# Minibinder mutations against a bacterial biotin carboxyl carrier protein

The target was the biotin carboxyl carrier protein subunit of a bacterial acetyl-CoA carboxylase, or possibly one domain of it.

Target sequence: MTLRQTLLLNDTAYETTLTRKYALRKPYAPKDPGRVAAIIPGLILEVLVKPGDQVRRGQSLLVLEAMKMQNHLAAPLDGTVLEVVPMPGDTVAKGQLLVVLRRDPDTV

Starting binder sequence: GPEGLSDAEQAALFAEFQQYLIDEYGLDPNLAFNFVSYYMQRYEDEIEPMTEEEAREAFREFAAKHAEVAKKNGIDFDFDQ

The predicted pose of the binder on its target:
């Protein structure tokens, strides 16, 4: 049965709403907020944390030079640093993983 | 481009959105940087096919819901909850 047969447009509309264009779009998947990635390219100027460190939401993890500014990349959650990927002097690309955090369990 | 946002256009929108948060909501520049970083990462698939004006309108709506809370409480990356 080819895709064209699903265009008969009766109560089988759910088969006709999916086109090849939509099939090539990946479905939304929730981002893991503990996996902190670069959104724009830049230069790592400083790394302010190391594996095992406890961090609070909003705490600076590293300094990225991008858009002619030094930007402090902040922890998105309270947690423990599991991994720090870049070193000072590294150039990073869009989407490149920078820091992995483990979220703290709920507290009182 | 005419059918979607190039990497260069997304970088320019990033700067524009950061400045918008600073100007309209008074966010600290680093808080604004991180706000836009989260937004563009979280909604990358939705933003890429937009025109620039669609992206501006979508961001303004998101900022209207979230920027004041982020200013007071810091960025919570579970904005949808």
């Amino acid at each position: 049965m080819t895709l064209r047969q699903t265009l008969l447009l009766n109560d089988t509309a759910y088969e006709t709403t999916l086109t090849r264009k939509y099939a090539l779009r990946k479905p939304y998947a929730p981002k893991d907020p503990g996996r902190v990635a670069a959104i724009i390219p830049g230069l790592i100027l400083e790394v302010l944390v190391k594996p095992g460190d406890q961090v609070r939401r909003g705490q600076s993890l590293l300094v990225l030079e991008a858009m002619k500014m030094q930007n402090h990349l902040a922890a998105p959650l309270d947690g423990t640093v599991l991994e720090v990927v870049p070193m000072p002097g590294d150039t990073v690309a869009k989407g490149q993983l920078l820091v992995v955090l483990r979220r703290d369990p709920d507290t009182v | 481009g005419p059918e979607g946002l190039s990497d260069a256009e997304q970088a320019a929108l990033f700067a524009e959105f950061q400045q918008y948060l600073i100007d309209e909501y008074g966010l600290d520049p680093n808080l604004a940087f991180n706000f836009v970083s989260y937004y563009m990462q979280r909604y990358e698939d939705e933003i890429e096919p937009m025109t620039e004006e669609e992206a501006r309108e979508a961001f303004r709506e998101f900022a209207a819901k979230h920027a004041e809370v982020a200013k007071k409480n810091g960025i919570d990356f579970d904005f949808d909850q």

However plausible, the structures and binding effects described here were all computed, not measured.

## Round 1: D76S

Asp76, in a binder loop, only grazed target Arg57. Compared with the starting design, D76S was predicted to bind better and became the parent sequence. Serine made no lasting contact, but the binder shifted and its Asp45 formed a salt bridge with target Lys31, so the benefit may have been indirect.

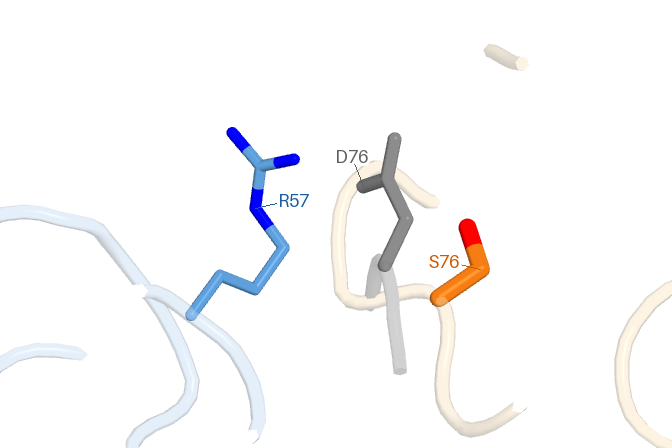
D76S near target Arg57, with the old side chain gray, the new one orange and the target residue blue. The close-ups each come from a single predicted structure, whose polar contacts are dashed; the discussion ignores those that don't recur across predictions.

## Round 2: D23E

Asp23, in the binder's first helix, had no stable target contact. Introduced into the parent sequence, D23E was a predicted setback for binding. The binder moved, but glutamate also lacked a partner, leaving the result unexplained.

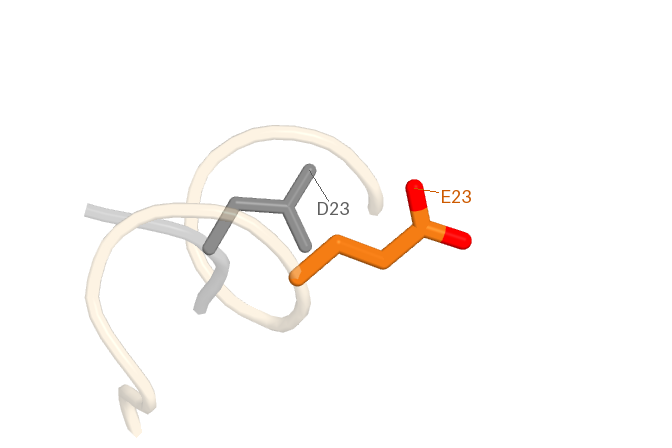
D23E, with no target residue close enough to draw.

## Round 3: F33H

Phe33, in the binder's second helix, rested against target Ile40 and Asn71. With F33H, predicted affinity fell sharply. The variant could not be placed reliably on the target. The smaller, more polar histidine probably could not replace the phenyl ring's hydrophobic packing.

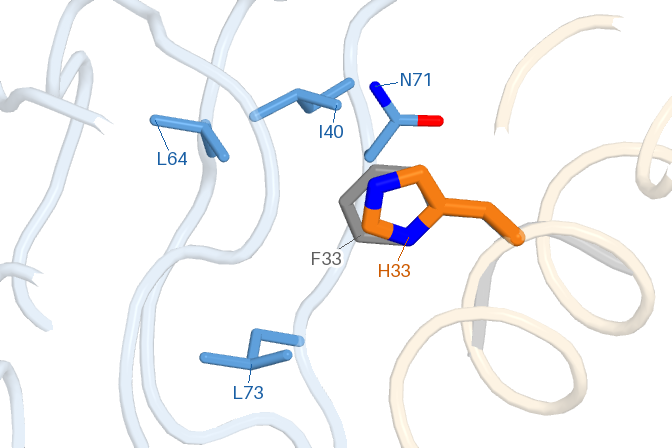
F33H laid onto the parent's pose, with target Ile40, Leu64, Asn71 and Leu73.

## Round 4: Y38M

Tyr38, in the binder's second helix, lay against target Val36 and Pro76 and hydrogen-bonded to the Ala74 backbone. Against the parent sequence, Y38M was predicted to bind worse. Methionine held no contact, and the salt bridge to target Lys31 disappeared. A flexible chain likely substituted poorly for the ring and hydroxyl.

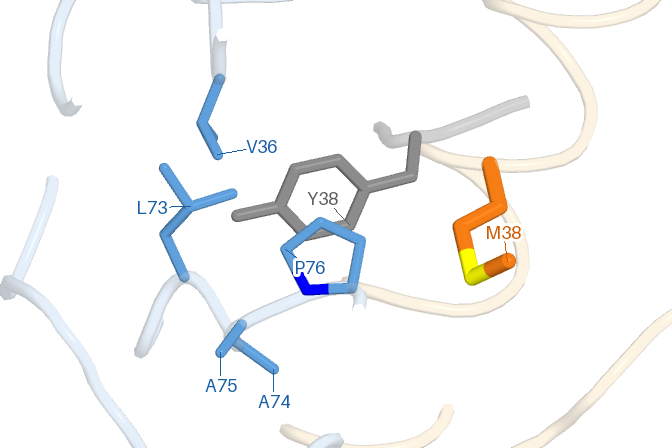
Y38M with target Val36, Leu73, Ala74, Ala75 and Pro76.

## Round 5: A11E

Ala11, in the binder's first helix, scarcely reached target Ile40. Introducing A11E improved modelled binding, and it joined D76S in the parent sequence. Glutamate packed against target Ile40 and Pro41 in an adjusted pose, suggesting that its length mattered more than its charge.

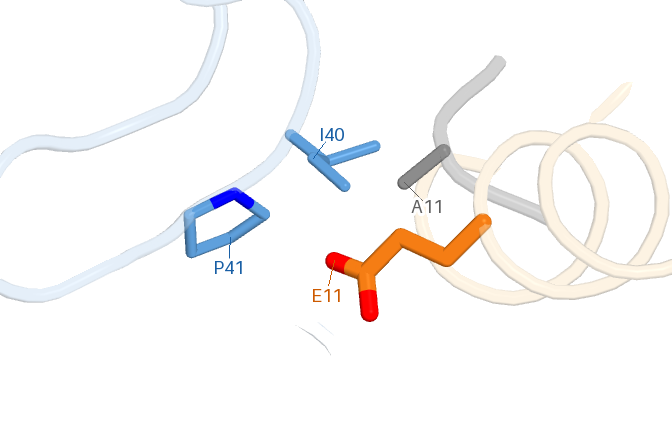
A11E with target Ile40 and Pro41.

## Round 6: S76E

The binder's loop residue Ser76 now leaned on target Arg57. With S76E, computed affinity dropped. Glutamate formed a salt bridge with that arginine, but binder Phe77 lost its packing against target Pro33 and its backbone hydrogen bond with target Pro76. These losses may have outweighed both the bridge and new packing elsewhere.

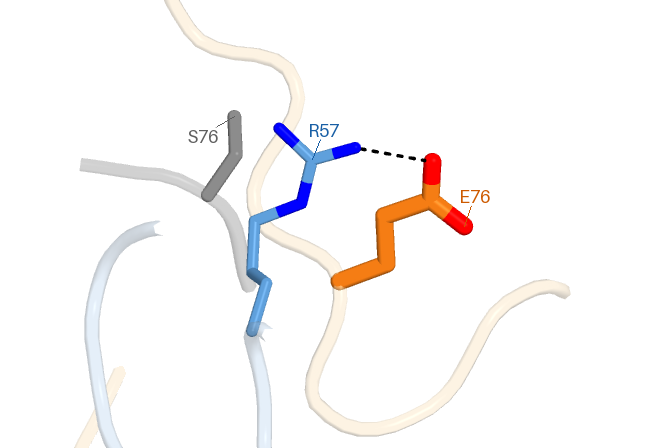
S76E with target Arg57, the parent laid onto the new pose.

## Round 7: Y38A

Binder Tyr38 now touched target Leu73 as well as Val36, Ala74 and Pro76. The Y38A variant's predicted binding was worse than the parent's. Alanine kept none of these contacts, and others to target Pro33, Ala37 and Arg57 vanished, suggesting that tyrosine helped seat the whole binder.

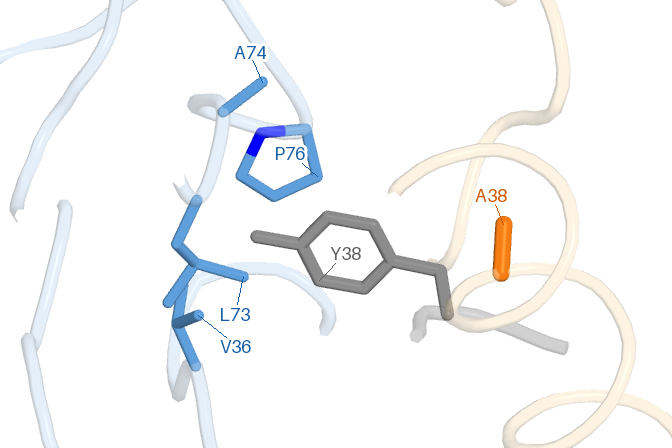
Y38A with target Val36, Leu73, Ala74 and Pro76.

## Round 8: D45I

Asp45, in the binder's second helix, at this point only brushed target Lys31. Introducing D45I was a major setback for predicted binding. Isoleucine settled against target Tyr28, while contacts with target Leu73 and Arg57 were lost. The hydrophobic replacement may have drawn the binder into a poorer position.

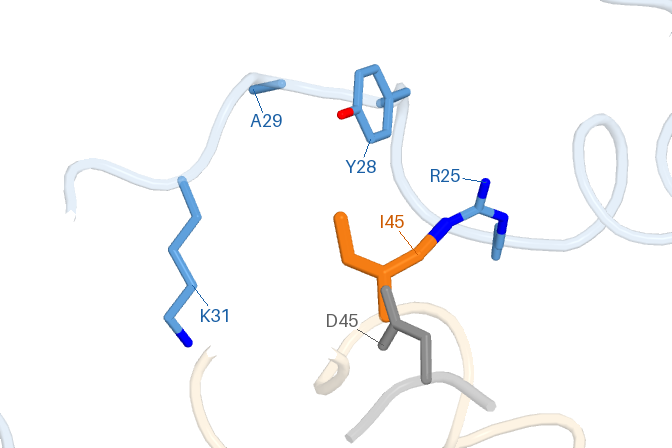
D45I with target Arg25, Tyr28, Ala29 and Lys31.

## Round 9: G74A

The backbone of binder loop residue Gly74 hydrogen-bonded to target Arg57. With G74A, predicted affinity stayed about level, and the mutation was not kept. The loop released target Arg57 and Pro33, while binder Gln41 gained a hydrogen bond to the target's Arg35 backbone, perhaps compensating.

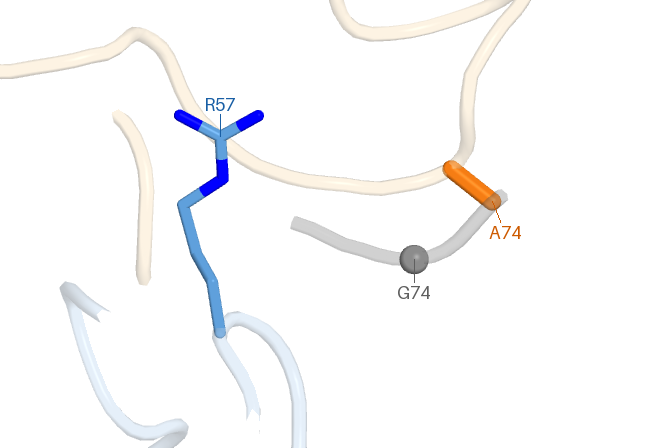
G74A with target Arg57.

## Round 10: F77I

Binder loop residue Phe77 lay against target Lys31, Pro33 and Pro76, sharing a backbone hydrogen bond with the last. Compared with the parent sequence, F77I was predicted to bind far worse. Isoleucine merely grazed target Arg57, and binder Tyr38 left target Val36 and Leu73. A flat ring probably suited the prolines better than a branched chain.

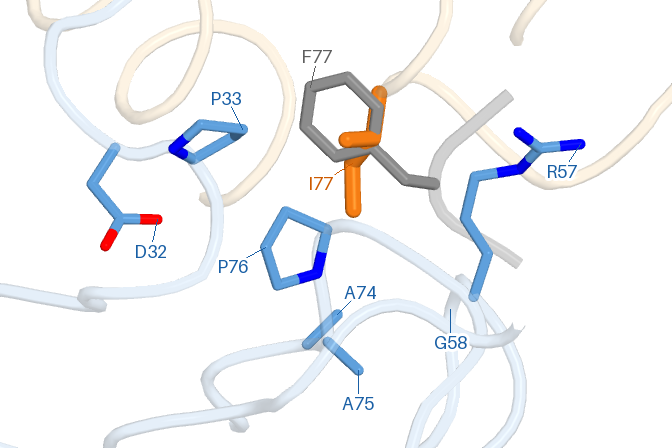
F77I with target Asp32, Pro33, Arg57, Gly58, Ala74, Ala75 and Pro76.

## Round 11: F14L

Phe14, in the binder's first helix, covered target Ile39, Ile40 and Met67. In this binder, F14L was a large predicted loss for binding. Leucine reached only Ile39 and Met67, and was probably too small to span this hydrophobic patch.

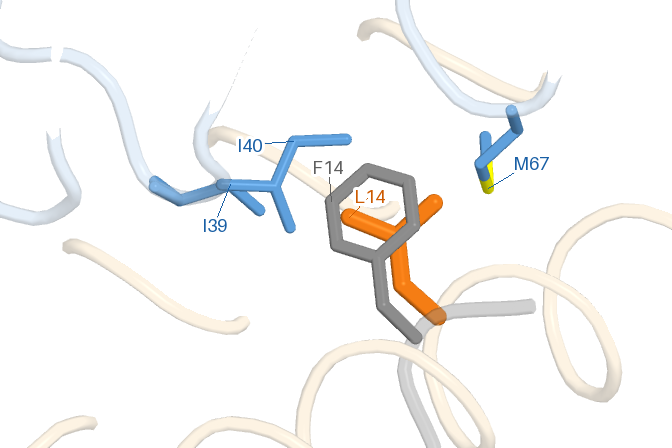
F14L with target Ile39, Ile40 and Met67.

## Round 12: M40F

Met40, in the binder's second helix, contacted target Ile39. With M40F, modelled affinity fell steeply. Phenylalanine kept that contact, but binder Phe77 lost its packing with target Pro33 and its hydrogen bond to target Pro76. The rigid ring may have nudged the binder out of place.

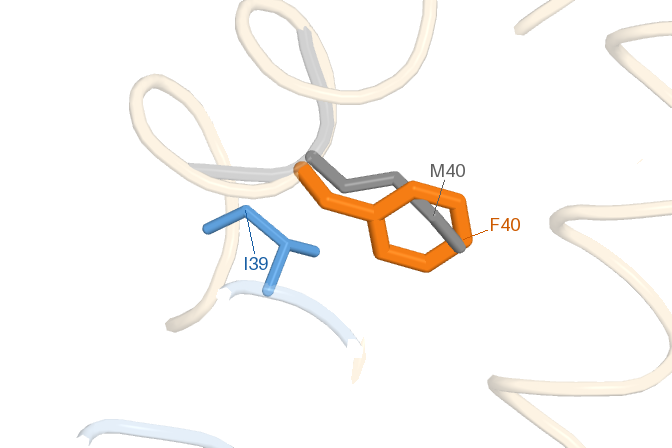
M40F with target Ile39, the parent laid onto the new pose.

## Round 13: Y38I

Binder Tyr38 still engaged target Val36, Leu73, Ala74 and Pro76. The Y38I variant's computed binding was much worse than the parent's. Isoleucine retained only Pro76, and binder Phe77 lost contacts too. As with methionine and alanine, hydrophobicity alone seemed unable to replace tyrosine's reach and hydrogen bond.

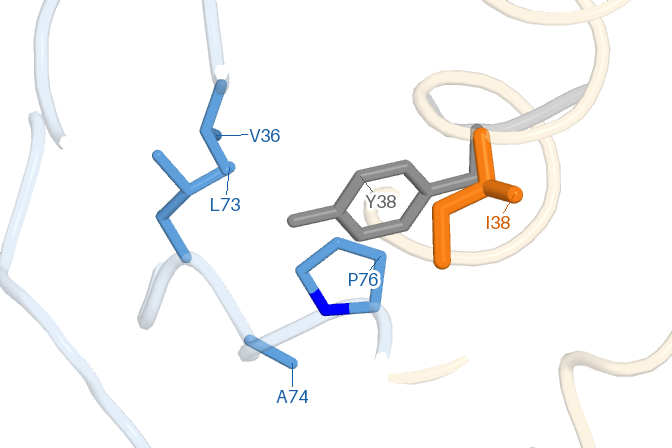
Y38I with target Val36, Leu73, Ala74 and Pro76.

## Round 14: Q19E

Gln19, in the binder's first helix, made no persistent target contact. Introducing Q19E was a severe setback for predicted binding. Glutamate made none either, although the backbone hydrogen bond between binder Phe77 and target Pro76 broke. The contacts did not explain so large an effect.

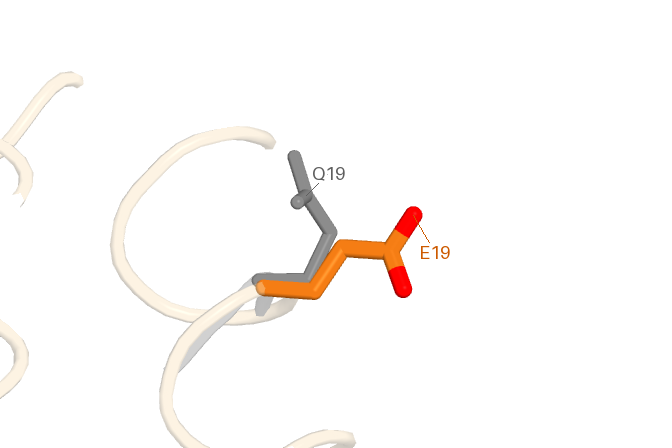
Q19E, with no target residue near enough to show.

## Round 15: F14Y

Binder Phe14 sat on target Ile39, Ile40 and Met67. With F14Y, expected affinity dropped sharply. Tyrosine kept both isoleucines but lost Met67 as the binder shifted. Its polar hydroxyl probably fitted this nonpolar patch poorly, which, together with F14L, suggested a narrow preference for phenylalanine.

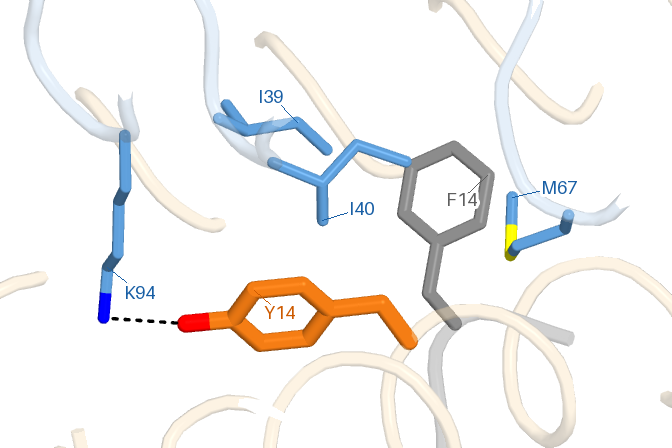
F14Y with target Ile39, Ile40, Met67 and Lys94.

## Round 16: R42F

Arg42, in the binder's second helix, lightly touched target Lys31. Set against the parent sequence, R42F was predicted to bind worse. The new ring packed against target Pro33, while binder Phe77 lost that contact and its backbone hydrogen bond. The two rings may have competed for one surface.

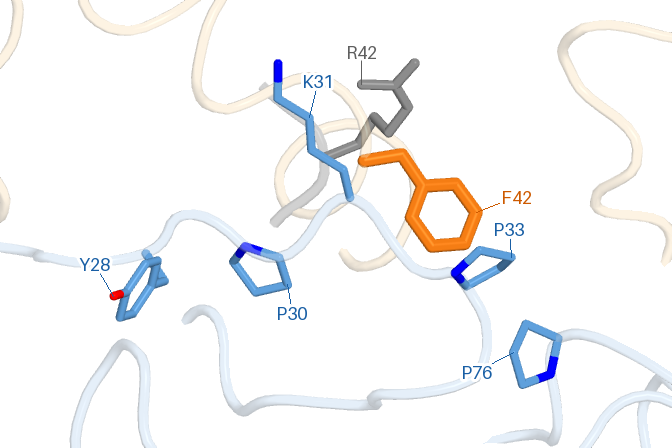
R42F with target Tyr28, Pro30, Lys31, Pro33 and Pro76.

## Round 17: N34H

Asn34, in the binder's second helix, hydrogen-bonded to the target backbone at His72 and Ala74. Introducing N34H greatly harmed predicted binding. No dependable bound arrangement emerged. The bulkier histidine probably could not reproduce the amide's paired hydrogen bonds to this strand.

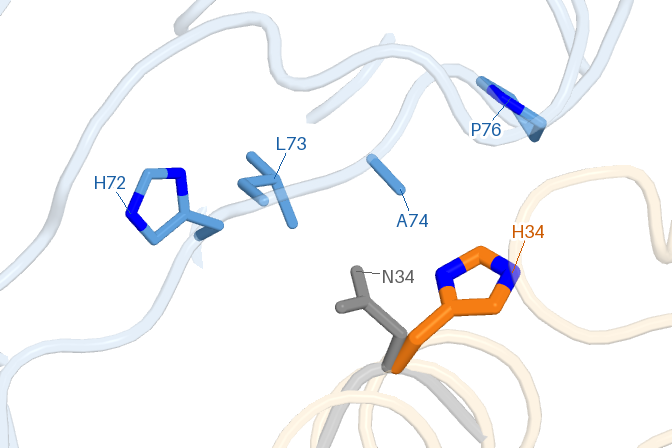
N34H laid onto the parent's pose, with target His72, Leu73, Ala74 and Pro76.

## Round 18: S37W

Ser37, in the binder's second helix, just reached target Ile39. With S37W, predicted affinity rose, and the mutation was kept. Tryptophan nestled against target Val36, Ala38, Ile39, Leu64, Leu73 and Leu98. Burying this hydrophobic surface likely outweighed the packing and backbone hydrogen bond that binder Phe77 gave up.

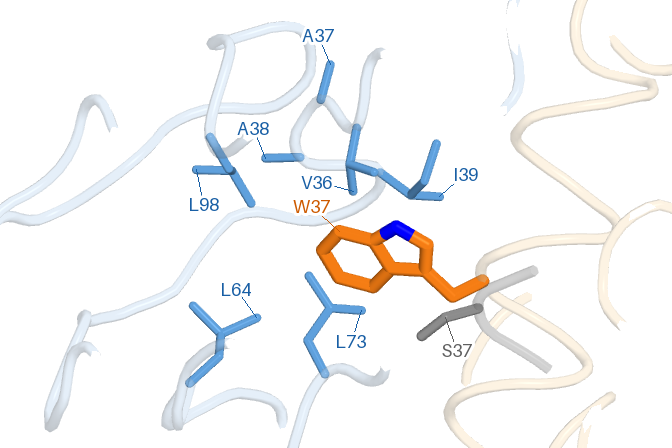
S37W with target Val36, Ala37, Ala38, Ile39, Leu64, Leu73 and Leu98.

## A11E+S37W+D76S

The best design carried A11E+S37W+D76S. Its interface was modelled with confidence, and it was predicted to bind far better than the starting design.

Final binder sequence: GPEGLSDAEQEALFAEFQQYLIDEYGLDPNLAFNFVWYYMQRYEDEIEPMTEEEAREAFREFAAKHAEVAKKNGISFDFDQ

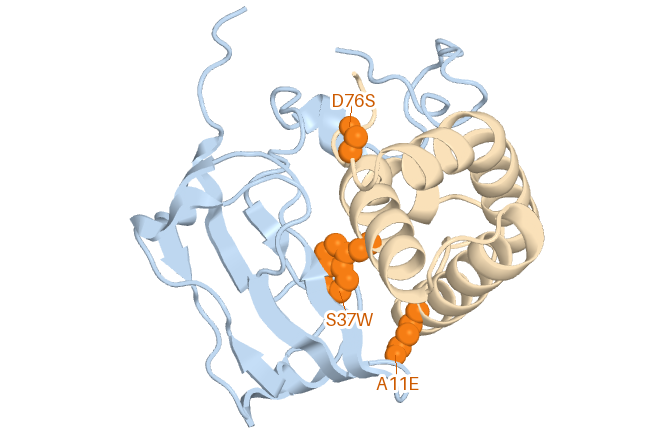
The final complex, with the target pale blue, the binder pale orange and the A11E+S37W+D76S side chains as orange spheres.

The predictions favored an aromatic core on the target's hydrophobic face. Binder Phe14 and Phe33 covered target Ile40 and Met67, while binder Trp37 filled the surface around target Val36, Leu64 and Leu73. The binder's Asn34 amide and Tyr38 hydroxyl supplied hydrogen bonds to the backbone of a target strand. Around this core, the preferred binder residues were a longer side chain at 11, flexible methionine at 40, aspartate at 45 near target Lys31, serine rather than an acid at 76, and phenylalanine at 77 against target Pro76.

The predictions argued against shrinking the binder's interface aromatics, making Phe14 or Phe33 more polar, replacing the Asn34 amide, or placing bulky hydrophobic substitutes at 40, 42 and 45. They also disfavored glutamate at binder positions 19 and 23, even though neither had a steady partner on the target.